Client: The target is the DksA C4-type domain-containing protein: MMSELEQLKEDICMKSFGRSRNLALAAGQCVKCGTYDLDFRDEPSQREYKLTVWCQSCQDDFFGLGSDGEIAWEEDED

The starting binder is: SNKALEMIKKAEKYLSPEVAEEILEKARRGAKRNGDEFLIMAGVALMLAEYVEEELERRLKSGEISEEEFKDLIERSRNLIRDIFFNQ

The predicted pose of the binder on its target:
Amino acid sequence: MMSELEQLKEDICMKSFGRSRNLALAAGQCVKCGTYDLDFRDEPSQREYKLTVWCQSCQDDFFGLGSDGEIAWEEDED
Amino acid sequence: SNKALEMIKKAEKYLSPEVAEEILEKARRGAKRNGDEFLIMAGVALMLAEYVEEELERRLKSGEISEEEFKDLIERSRNLIRDIFFNQ
């Protein structure tokens, strides 16, 4: 039923975030921050939720994306 | 991070080159933005596990690998990711 890779993903999330990936995915919850507010700006973000089980905000923080979905760079880099 | 890079490079044989590059770039960008090595490792490990499973399932369905090869590659990739992630 559950592959070894599915169990691995569960173990990683329990260790990293203290939350079950499988339950979060089933409940429509972000496994990282725990929010149930899963509004995504586009299809790629919805796909990333399937992979990491992170809400839009957590994806943006990890991938370095601004609120418009574009790569965001720190403004003080000059 | 060296550990996230190591995991990606060792998992490359279970992935298309394009997907492996995408994961690497996302990990490097996340590391610059967050500085949290543990978060970066978790994100990389989750992406690899999902993408490797999808690619190996594709190879099985297309007949590129047998069911026996599929089980072996799943186990090998899982051990690879688990070993690097949980032994950091």

Consultant: All structures and binding effects here are computed estimates, and only experiments could confirm them.

Client: What does M47R do in the binder's third helix?

Consultant: Predicted affinity rises. Methionine lay against the target's F62 and F63, whereas arginine forms a salt bridge with its E48. Pairing with that acid seems worth more than the hydrophobic contact given up. This variant becomes the incumbent.

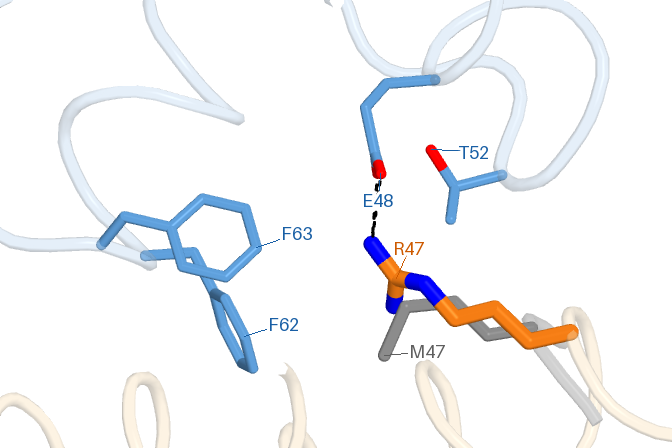
M47R with target E48, T52, F62 and F63, showing the old side chain in gray, the new one in orange and target residues in blue. The close-ups each come from a single predicted structure, whose polar contacts are dashed; a bond that most other predictions lack is treated as absent in the text.

Client: What about G30V, E50F and S77Y together?

Consultant: They are inferior by the score. V30 gains contact with target F62 and F63, and Y77 with L5. F50 still meets target L51 but cannot form glutamate's salt bridges to K9 and R21, and binder K26 loses its bridge to E48. The added packing apparently fails to compensate, though no one swap can be blamed.

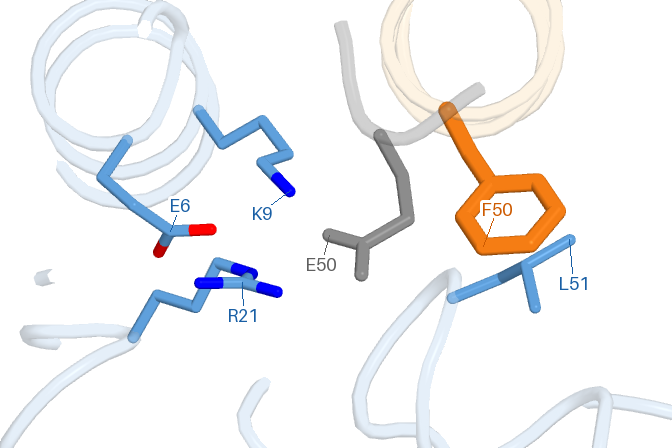
E50F beside target E6, K9, R21 and L51.

Client: And I74L with F86Y, in the fourth helix?

Consultant: Predicted affinity falls sharply. L74 only grazes target L5, which isoleucine rested against. Y86 hydrogen-bonds to the backbone of target D11 and keeps K15, but loses phenylalanine's contact with I12. Both swaps look conservative, yet each loosens a hydrophobic contact, which may explain the drop.

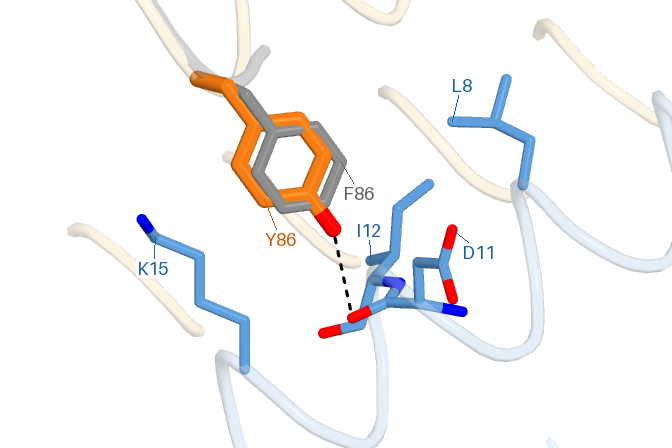
F86Y with target L8, D11, I12 and K15.

Client: How do L39I, A49L and I81D fare?

Consultant: The calculation strongly disfavors them and yields no reliable binding arrangement. In the incumbent, L39 nestles among target F17, K32, W54 and F62, A49 meets K9, and I81 meets L8. Altered branching, extra bulk or a charge beside leucine could each interfere, but there are no dependable new contacts to judge from.

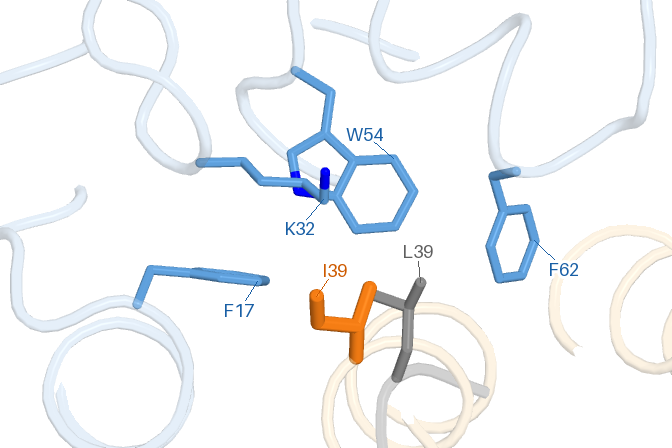
L39I with target F17, K32, W54 and F62.

Client: What happens with R33Y and N34S, in the second helix?

Consultant: The pair is predicted to stabilize the complex. Arginine lay along target F62, F63, G64 and W73. Tyrosine keeps the last three, adds I71 and hydrogen-bonds to E77. S34 rests against target F62, replacing asparagine's hydrogen bond to that residue's backbone. A ring plausibly suits this largely nonpolar patch, although the credit belongs to the pair. Both swaps join the incumbent.

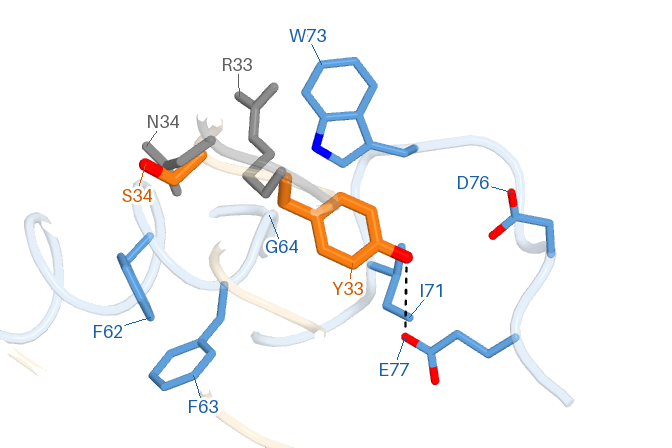
R33Y and N34S with target residues including F62, F63, G64, I71, W73 and E77.

Client: What do K32F and E53I do?

Consultant: Predicted affinity falls. Binder position 32 goes from skimming target D76 and E77 to lying against E74, an unpromising partner for phenylalanine. I53 keeps target L5 and escapes repulsion from E6, but gives up the hydrogen bond to S3. Binder Y33 also loses target W73. Either loss could contribute.

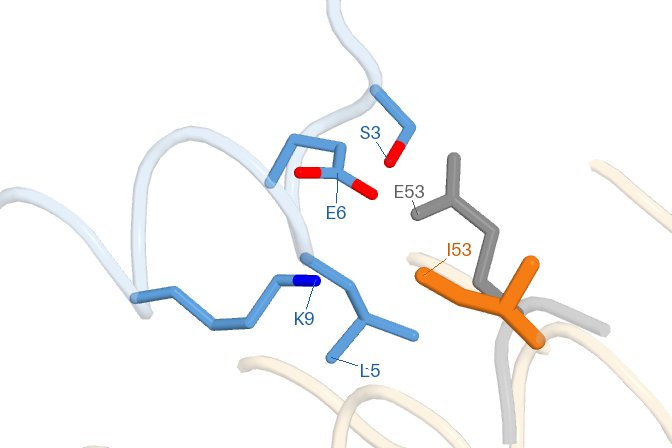
E53I near target S3, L5, E6 and K9.

Client: What about I40V, A42T and A45G in the third helix?

Consultant: This variant is superior by the score. Where alanine made only glancing contact, T42 hydrogen-bonds to target S16 and fits against S16 and F17. V40 keeps target F62, while G45 largely lets go of I12. Threonine's hydroxyl and methyl suit a mixed polar and aromatic spot, a plausible source of the gain, though the swap isn't isolated. All three carry forward into the incumbent.

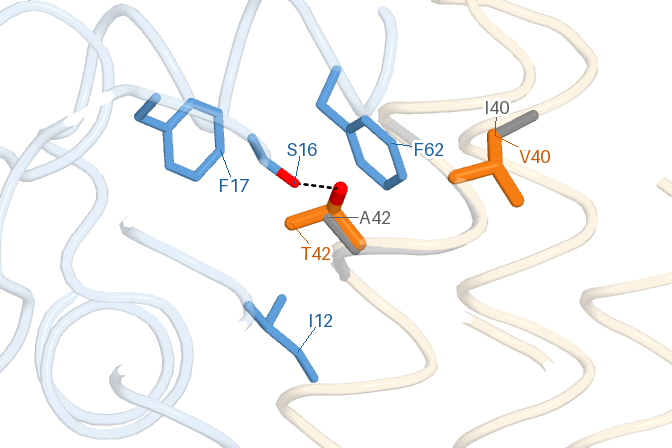
A42T and I40V with target I12, S16, F17 and F62.

Client: And S34K with E53N?

Consultant: They are predicted to destabilize the complex. K34 trades serine's contact with target F62 for a salt bridge to D61. N53 retains target L5 but loses the S3 hydrogen bond, as I53 did. Meanwhile, binder K26 parts from target E48, and binder Y33 from F63. The new salt bridge seems not to repay those losses.

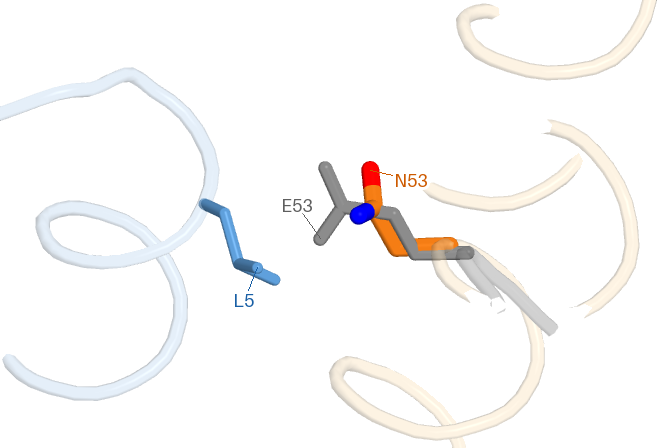
E53N beside target L5, with the old binder overlaid on the new pose.

Client: How about R78H and F86I?

Consultant: Predicted affinity drops steeply. H78 still touches target E4 and L8, but lacks arginine's salt bridge to E4 and its contact with L5. I86 only brushes target K15, where phenylalanine covered D11, I12 and K15. Both replacements probably lack the reach this target helix calls for.

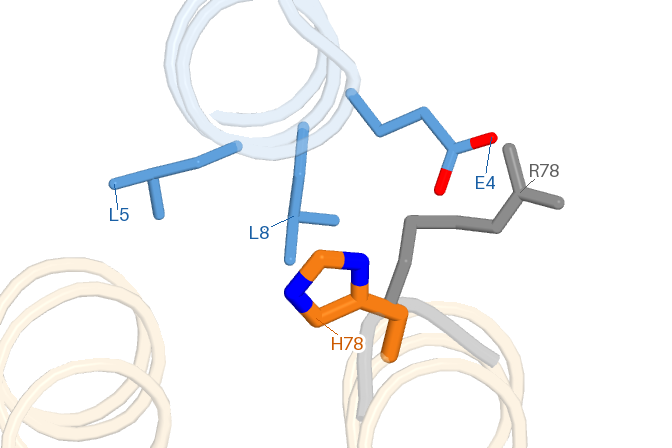
R78H with target E4, L5 and L8.

Client: What comes of Y33W with E50L?

Consultant: They are far inferior by the score, and the binder's placement becomes uncertain. In the incumbent, Y33 lies on target F63 and G64, while E50 pairs with K9 and touches L51. Tryptophan may be too bulky, or leucine may fit poorly, but the prediction cannot separate the two.

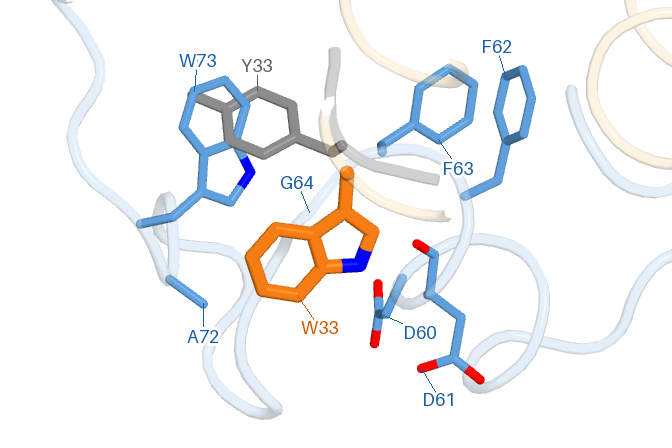
Y33W with target residues including F62, F63, G64 and W73.

Client: And E50V alone?

Consultant: Predicted affinity is essentially unchanged. Valine gives up the salt bridge to target K9 but packs against both K9 and L51, and removes a negative charge near E6. These effects may cancel, so the bridge appears dispensable here, and its loss alone is a poor explanation for the E50F and E50L variants. The incumbent keeps E50.

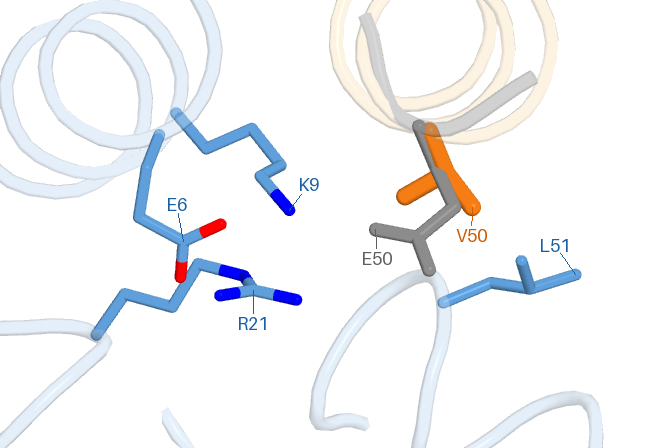
E50V beside target E6, K9, R21 and L51.

Client: What does I81E do by itself?

Consultant: The calculation disfavors it. Glutamate still touches target L8, as isoleucine did, while binder E75 moves off target E4. The contacts explain little, but placing a charge against leucine is probably costly, which would also fit the variant containing I81D.

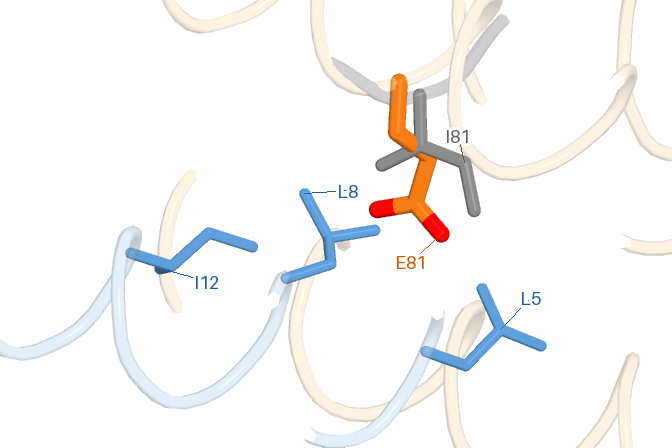
I81E with target L5, L8 and I12.

Client: What about R47V?

Consultant: It is predicted to destabilize the complex greatly. The salt bridge to target E48 disappears, and valine scarcely reaches E48, L51 or T52. Binder K26 also loses E48, while binder Y33 and S34 slip off target F63 and F62. Since this is a lone swap, it suggests that arginine's length and charge help hold the neighboring helix in place too.

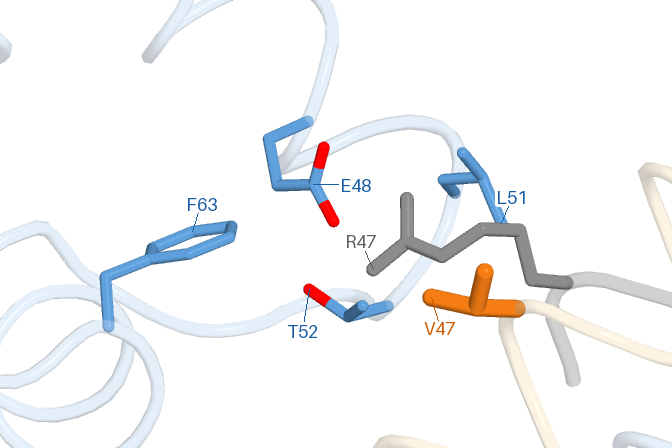
R47V with target E48, L51, T52 and F63.

Client: How do G30T and F86S turn out?

Consultant: Predicted affinity falls a long way. T30 adds packing and a hydrogen bond to the backbone of target F62, which glycine hardly touched, but binder R29 and Y33 lose F63. Serine at 86 keeps no lasting contact, abandoning target D11, I12 and K15. Crowding at 30 and the missing ring at 86 are both plausible causes.

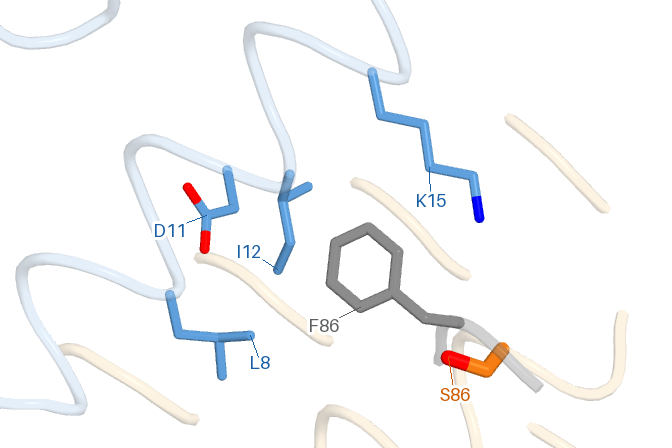
F86S with target L8, D11, I12 and K15.

Client: And L46F, R47Q and R78V?

Consultant: The combination is heavily disfavored by the calculation. F46 keeps leucine's contacts with target K9, I12, C13 and T52, adding R21 and L51. However, Q47 loses the salt bridge to target E48, and V78 loses the one to E4 despite still touching E4, L5 and L8. The second helix sheds contacts much as with R47V, so the lost charges are likely contributors.

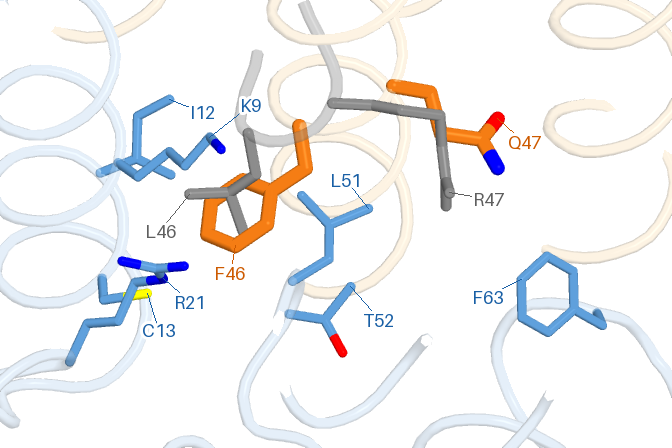
L46F and R47Q with target K9, I12, C13, R21, L51, T52 and F63.

Client: What about Y51W with E75M?

Consultant: That variant is much inferior by the score. Binder Y51 rested on target L51, and binder E75 lay against target E4 with a backbone hydrogen bond, despite their like charges. Neither replacement holds a consistent contact, so any relief from repulsion seems outweighed by the lost fit.

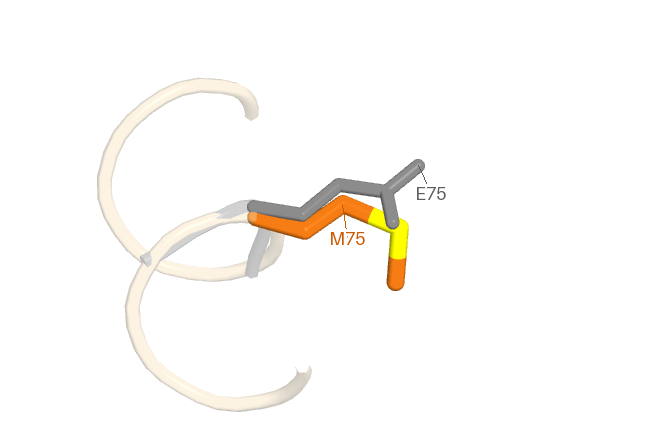
E75M, with the old binder overlaid on the new pose and no target residue close enough to draw.

Client: Which design comes out best overall?

Consultant: The incumbent carrying R33Y, N34S, I40V, A42T, A45G and M47R. It is far superior to the start by the score, and its interface is predicted with confidence. Its sequence is: SNKALEMIKKAEKYLSPEVAEEILEKARRGAKYSGDEFLVMTGVGLRLAEYVEEELERRLKSGEISEEEFKDLIERSRNLIRDIFFNQ

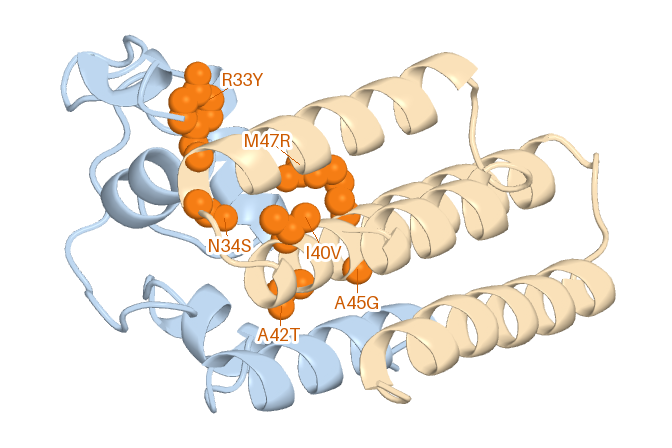
The whole final complex, with the target pale blue, the binder pale orange and side chains that differ from the start as orange spheres.

Client: What does this target want from a binder?

Consultant: The predictions favor, most clearly, a long positive side chain at binder position 47, pairing with target E48 alongside binder K26. They also favor a hydrophobe at 81 against target L8. Position 50 is more forgiving, accepting glutamate or valine.

The remaining preferences come from combined swaps and are less certain. Around target F62 and F63, the favored binder has tyrosine at 33, small residues at 30 and 34, and aliphatic ones at 39 and 40, with threonine at 42 bonding to target S16. Along the target helix from E4 to K15, it keeps nonpolar L46, I74 and F86, with R78 pairing with target E4. Its E53 bonds to target S3, and its Y51 rests on target L51.

The calculations argue against removing the charge at 47, putting an acid at 81, or replacing F86, since every variant that changed that ring fared far worse. They also discourage adding bulk or new polar bonds where existing contacts are lost in exchange.